A phenylalanine sits on one of the strands of this site, alongside loops rich in proline and leucine. The target is a bacterial protein containing a nitrile hydratase beta subunit domain, and the binder is a 123-residue nanobody.

Target sequence: MKYKNGDVVLVRVDSPVHHYRTPTYVQGKRGQVKVCHGAFPNPESLAHGGSGLPLKPLYQVEFDQTEIWASYKGPPTDKILVDIYEHWLNPAA

Starting binder: EVQLVESGGGLVQPGRSLTLSCAASGFIFSNSFMGWYRQAPGKQRELVAAISSSGINYADSVKGRFTISRDNAKNSIYLQMNSLRPEDTALYYCAIANFYFDDDGRFSRGIYWGQGTQVTVSS

All structures here are modelled, and every outcome is a prediction drawn from them rather than a measurement. Numbering runs sequentially along each chain, not by an antibody scheme. Each round alters the template, meaning the best binder so far, and is compared with it.

Round 1 makes Phe101→Met in CDR3. The starting binder cannot be placed reliably on the target, so the old contacts are unknown. The change is expected to leave affinity about intact. The variant's placement is uncertain too, and Phe101 stays.

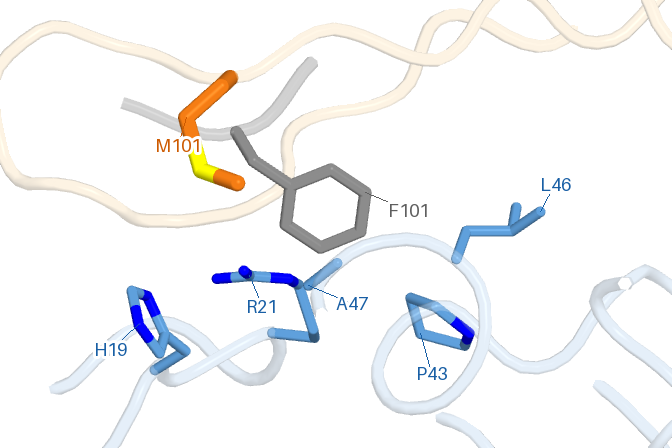
Phe101→Met, with the old side chain gray, the new one orange, and target His19, Arg21, Pro43, Leu46 and Ala47 blue. Here and below, any dashes link polar atoms that lie close in one sampled model; only those that persist from model to model count as bonds in the text.

Round 2 pairs Phe33→Met in CDR1 with Phe107→Gln in CDR3, again without known contacts. For this variant, the interface is predicted to bind worse. No dependable structure explains why, and neither change can be blamed alone. Both are dropped.

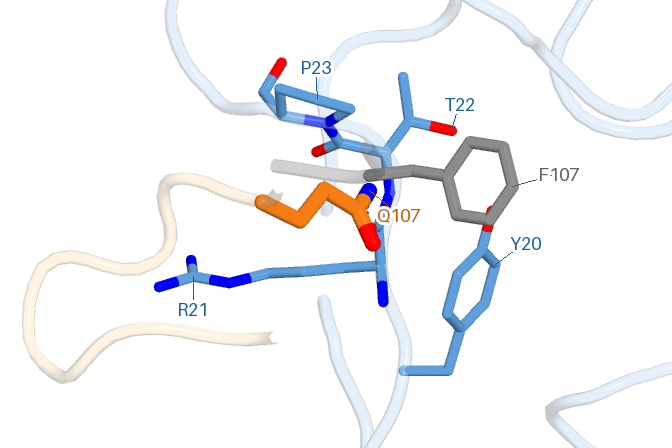
Phe107→Gln near target Tyr20, Arg21, Thr22 and Pro23, with the old binder laid onto the new pose.

Round 3 tries Asn57→Glu in CDR2, where the asparagine's partners are likewise unknown. Carrying it, the nanobody is predicted to be a stronger binder than the template. The model now settles on a pose, with Glu57 against target Leu53 and Leu55. The longer side chain may reach this loop more easily. This variant becomes the template.

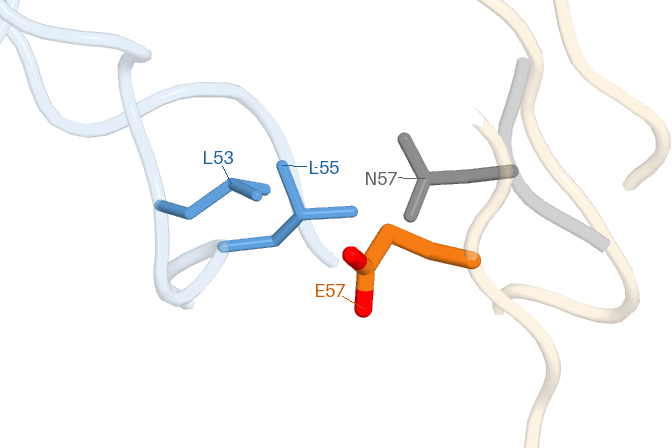
Asn57→Glu beside target Leu53 and Leu55.

Round 4 makes Ala50→Tyr in CDR2, where the alanine grazes target Leu55. The variant's predicted affinity sinks below the template's. The binder again lacks a reliable placement, perhaps because there is no room for a ring here. Ala50 stays.

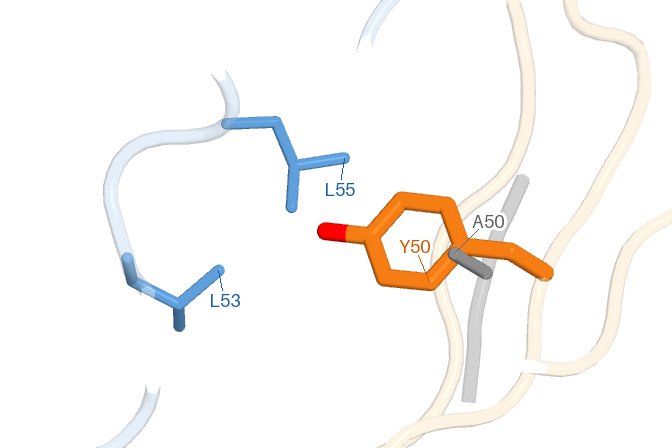
Ala50→Tyr near target Leu53 and Leu55.

Round 5 tests Arg109→Trp in CDR3. The arginine rests on target Leu58 and hydrogen-bonds to the backbone of Asp83. Predicted binding rises. Trp109 lies against target Pro43 and Tyr85, while binder Phe107 gains target Leu46, Ala47 and a backbone hydrogen bond with His19. Binder Phe101 leaves target Leu46. A nonpolar residue seems to suit this largely hydrophobic patch, and Trp109 enters the template.

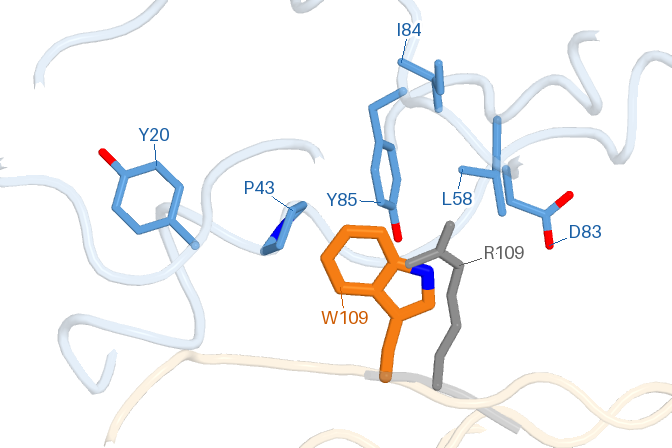
Arg109→Trp among target Pro43, Leu58, Asp83 and Tyr85.

Round 6 makes Ser52→Asn in CDR2, at a serine with no consistent target contact. The change is expected to lower affinity. Asn52 only brushes target Ser51, and two hydrogen bonds to the target backbone disappear: binder Ser54 to Ser51, and binder Phe107 to His19. The larger side chain may nudge the binder out of position. Ser52 stays.

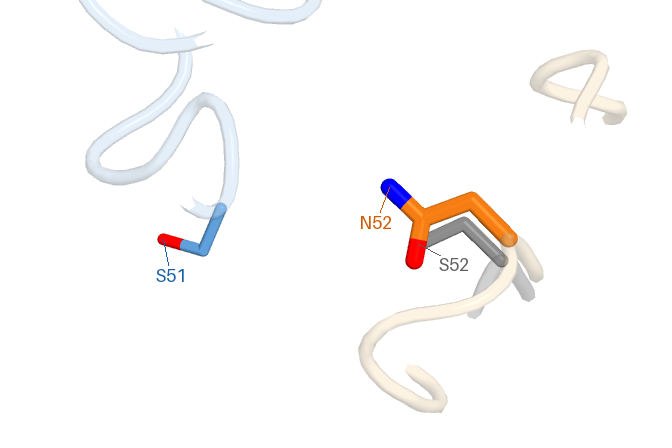
Ser52→Asn beside target Ser51.

Round 7 combines Phe33→Tyr with Ser54→Trp in CDR2. Phe33 touches target Phe40, Pro41 and Leu55, and Ser54 hydrogen-bonds to the backbone of target Ser51. For this variant, the modelled interface binds worse. Tyr33 keeps only Pro41, Trp54 trades the hydrogen bond for packing against target Gly50 and Ser51, and binder Trp109 gains target Tyr20. Either the lost nonpolar contact or the lost bond could be responsible. Neither change is kept.

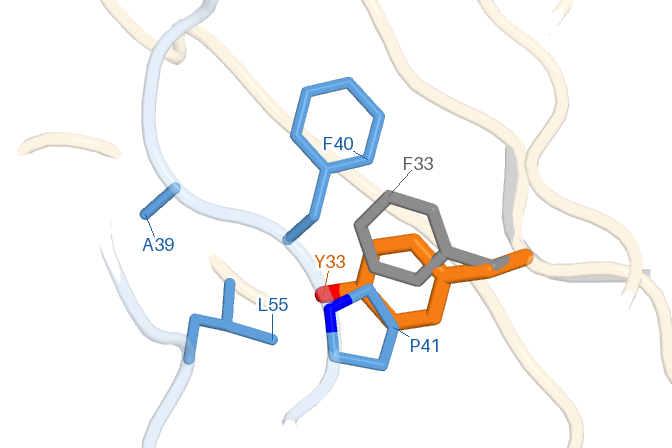
Phe33→Tyr with target Ala39, Phe40, Pro41 and Leu55.

Round 8 combines Ser54→Lys and Trp109→Ile, replacing the serine bonded to target Ser51 and the ring lying on target Pro43 and Tyr85. Carrying both, the nanobody is predicted to be a far stronger binder than the template. Lys54 leans on Ser51, and Ile109 fits against target Phe40, Leu58 and Asp83. Binder Leu47 gains target Ala39 and Leu55, binder Glu57 shifts from target Leu53 to Pro54, and binder Phe107 lets go of target His19 and Tyr20. A compact hydrophobic residue may seat the binder better on the strands, though the two changes cannot be separated. Both enter the template.

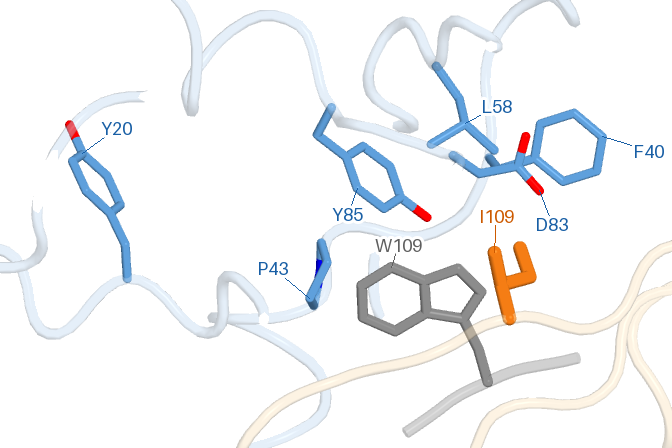
Trp109→Ile among target Phe40, Pro43, Leu58, Asp83 and Tyr85.

Round 9 makes Phe101→Thr, at a ring that now contacts target Arg21, Leu46 and Ala47. The variant's predicted affinity sinks far below the template's. Thr101 finds no lasting partner, and binder Leu47 loses target Ala39 and Leu55. Threonine is probably too short to fill the ring's place, and the wider interface appears to shift. Phe101 stays.

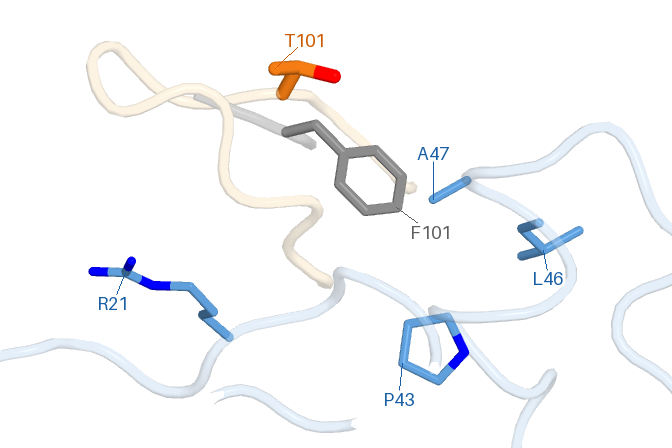
Phe101→Thr with target Arg21, Pro43, Leu46 and Ala47.

Round 10 tries Arg106→Tyr in CDR3. The arginine forms a salt bridge with target Asp14 and hydrogen-bonds to Thr24 and the backbones of Tyr20 and Thr22. Computed binding drops. Tyr106 lies along target Arg21, Thr22 and Pro23, but keeps only the bond to Thr24. Packing apparently cannot replace a charged group that donates hydrogen bonds in several directions. Arg106 stays.

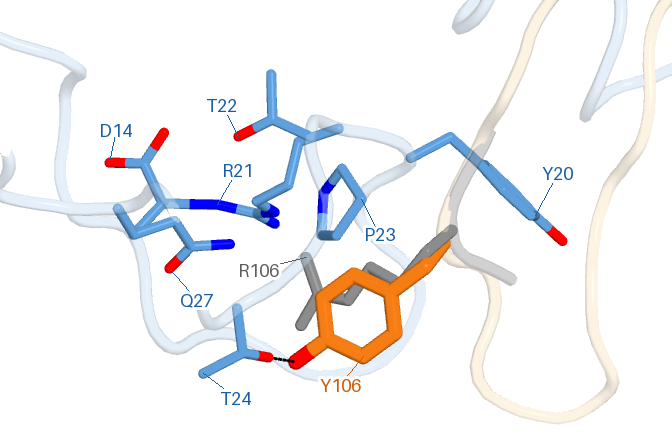
Arg106→Tyr with target Asp14 and the loop from Tyr20 to Thr24.

Round 11 makes Ile56→Tyr in CDR2, where the isoleucine just reaches target Leu53. The change is expected to leave affinity about the same. Tyrosine makes equally marginal contact, suggesting a position at the fringe of the interface. The template keeps Ile56.

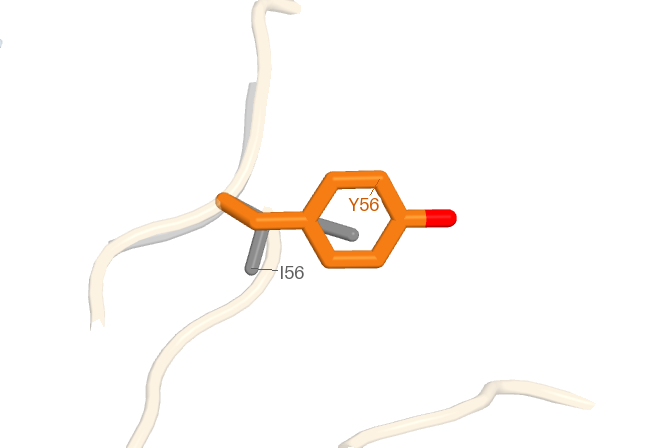
Ile56→Tyr, with no target residue near enough to draw.

Round 12 pairs Arg106→Glu with Phe107→Tyr. Arg106 holds its polar network around target Asp14, while Phe107 touches target Arg21, Pro43, Tyr85 and Trp88 and shares a backbone hydrogen bond with Arg21. For this variant, the interface is predicted to bind worse. Glu106 forms a salt bridge with target Arg21 and bonds to Thr24, but the link to Asp14 is gone. Tyr107 gains target Tyr20 and Thr22 and loses Trp88, while binder Ile109 loses target Phe40 and Asp83. The new contacts seem not to repay these losses, and both changes are dropped.

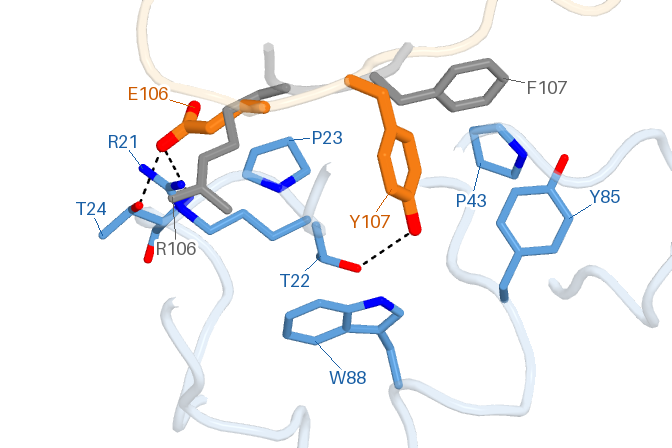
Arg106→Glu and Phe107→Tyr with target Arg21 to Thr24, Pro43, Tyr85 and Trp88.

Round 13 combines Glu57→Ile and Ile109→Pro. Glu57 rests on target Pro54 and Leu55 and hydrogen-bonds to the latter's backbone; Ile109 contacts target Phe40, Leu58 and Asp83. Carrying both, the nanobody is predicted to be a far weaker binder. Ile57 touches target Leu53 and Leu55 without that bond, Pro109 only skims Asp83, and binder Tyr37 and Leu47 lose packing. An isoleucine side chain cannot hydrogen-bond, and proline may distort CDR3, so either could contribute. Neither is kept.

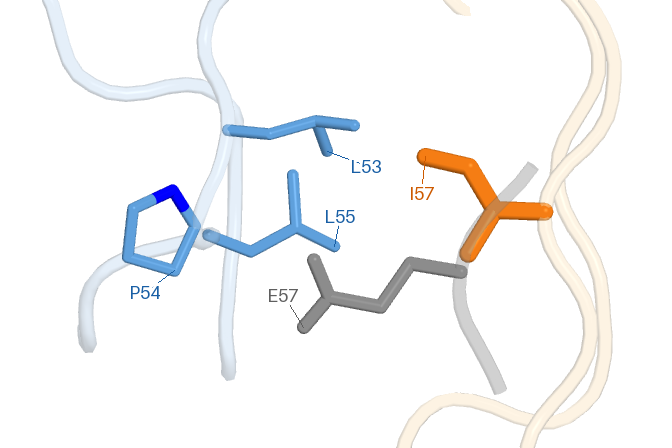
Glu57→Ile beside target Leu53, Pro54 and Leu55.

Round 14 tests Ile111→Arg in CDR3, where the isoleucine sits on target His37 and Phe40. The variant's predicted affinity falls far below the template's. Yet Arg111 keeps both partners, hydrogen-bonds to His37 and adds a salt bridge with target Asp83, so the contacts do not explain the result. Partly burying a charge may cost more than those bonds return. Ile111 stays.

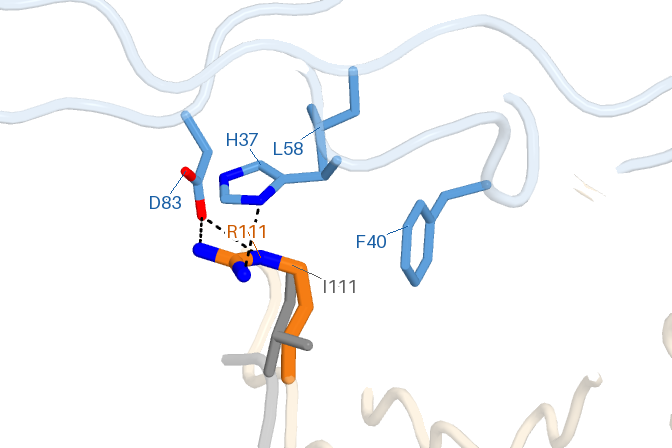
Ile111→Arg with target His37, Phe40, Leu58 and Asp83.

Round 15 makes Phe107→Tyr alone, at the ring lodged among target Arg21, Pro43, Tyr85 and Trp88. Predicted binding drops steeply. Tyr107 gains target Tyr20 but loses Trp88 and the backbone bond with Arg21. Binder Gly105 also loses its bond to Arg21, and binder Arg106 its salt bridge with target Asp14. The added hydroxyl probably fits poorly and displaces this stretch of CDR3. The penalty is larger than in round 12, a hint that neighbouring changes do not simply add. Phe107 stays.

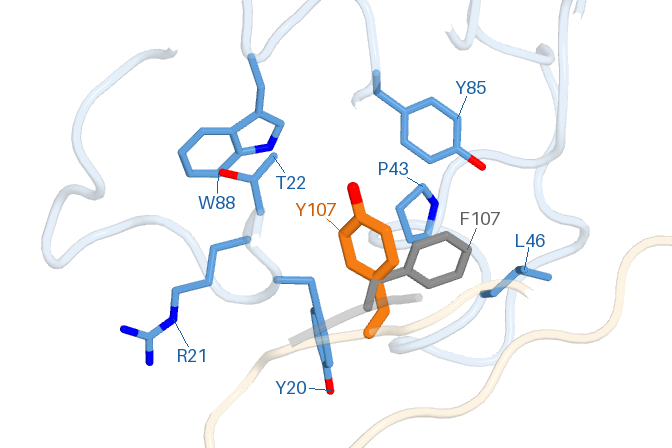
Phe107→Tyr among target Tyr20, Arg21, Pro43, Tyr85 and Trp88.

Round 16 tries Phe101→Tyr, at the ring covering target Arg21, Leu46 and Ala47. The change is expected to lower affinity greatly. Tyr101 retains only a faint contact with Ala47, and binder Leu47 and Glu57 lose packing. Since the ring is preserved, the hydroxyl's bulk or polarity is the likely problem. Phe101 stays.

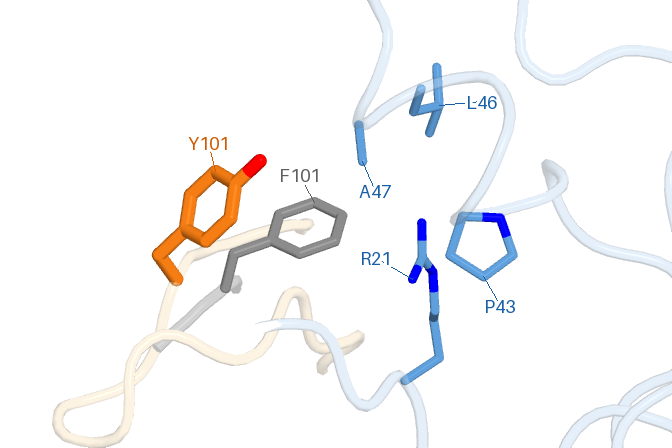
Phe101→Tyr with target Arg21, Pro43, Leu46 and Ala47.

Round 17 makes Phe107→Leu, replacing the ring that meets target Arg21, Pro43, Tyr85 and Trp88. For this variant, the modelled interface binds far worse. Leu107 keeps Pro43 and turns to target Leu46 and Ala47, giving up the other partners and the backbone bond. Hydrophobicity alone seems insufficient without phenylalanine's reach and flat face. The change is dropped.

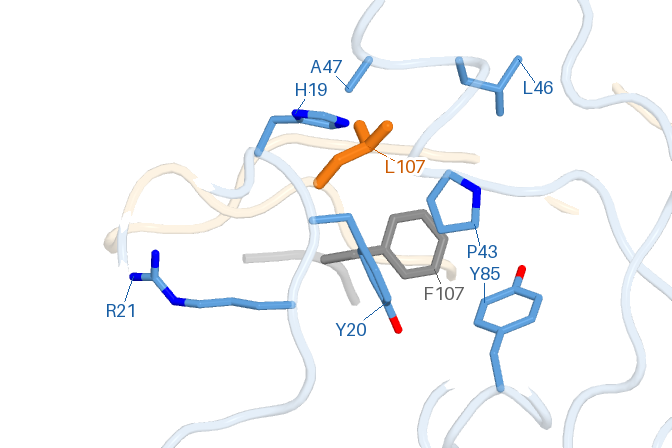
Phe107→Leu with target Arg21, Pro43, Leu46, Ala47 and Tyr85.

Round 18 tests Arg106→Trp, at the arginine bonded to target Asp14, Tyr20, Thr22 and Thr24. The variant's predicted affinity sinks far below the template's. Trp106 spreads over target Arg21 to Thr24 with none of those bonds, and binder Phe107 loses target Trp88 and its backbone bond with Arg21. As with tyrosine, a ring appears to be a poor substitute for the polar network. Arg106 stays.

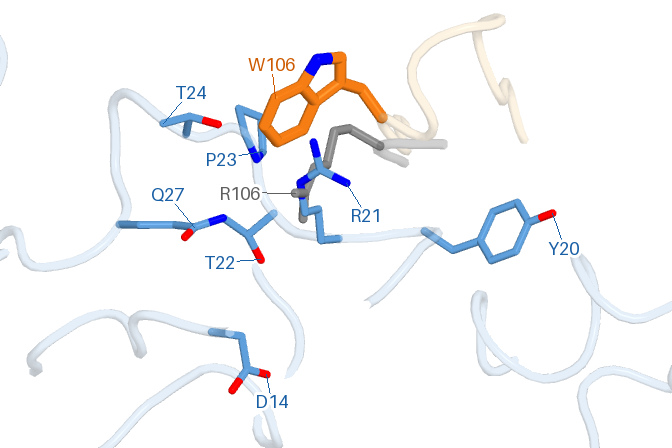
Arg106→Trp with target Asp14, Tyr20 to Thr24, and Gln27.

The best design overall is the template from round 8. It differs from the start by Ser54→Lys, Asn57→Glu and Arg109→Ile, is predicted to bind far better, and has a confidently modelled interface.

Final binder: EVQLVESGGGLVQPGRSLTLSCAASGFIFSNSFMGWYRQAPGKQRELVAAISSKGIEYADSVKGRFTISRDNAKNSIYLQMNSLRPEDTALYYCAIANFYFDDDGRFSIGIYWGQGTQVTVSS

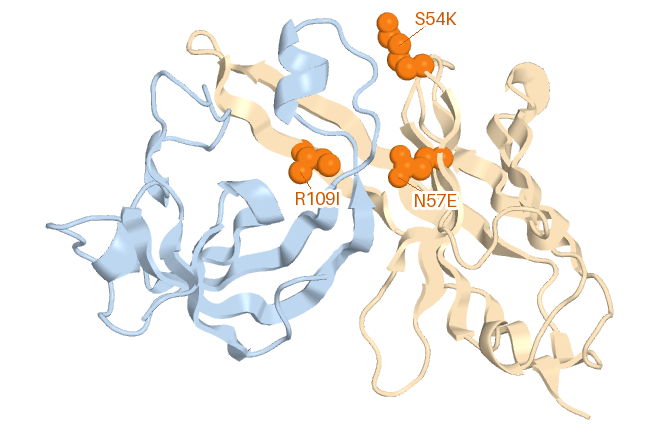
The final complex, with the target pale blue, the binder pale orange, and side chains that differ from the start as orange spheres.

Against this target, the predictions favor a binder that surrounds target Phe40 with nonpolar and aromatic side chains, here Phe33, Tyr37, Ala97, Ile109, Ile111 and Trp113, drawn from framework as well as loops. In CDR3 they favor phenylalanine at 101 for target Leu46 and Ala47, phenylalanine at 107 for target Pro43, Tyr85 and Trp88, and arginine at 106 for target Asp14 and the nearby loop backbone. In CDR2 they favor glutamate at 57, against target Leu55. Binder Lys54 and Ile109 are supported only as a pair, and position 56 accepts either isoleucine or tyrosine.

The predictions disfavor tyrosine at binder positions 101 and 107, threonine at 101, leucine at 107, rings at 106, arginine at 109 or 111, and the larger side chains tried at 50 and 52. Proline at 109 is suspect, though never tested alone. In these models, a close nonpolar fit and an intact network around binder Arg106 appear to count for more than an added salt bridge.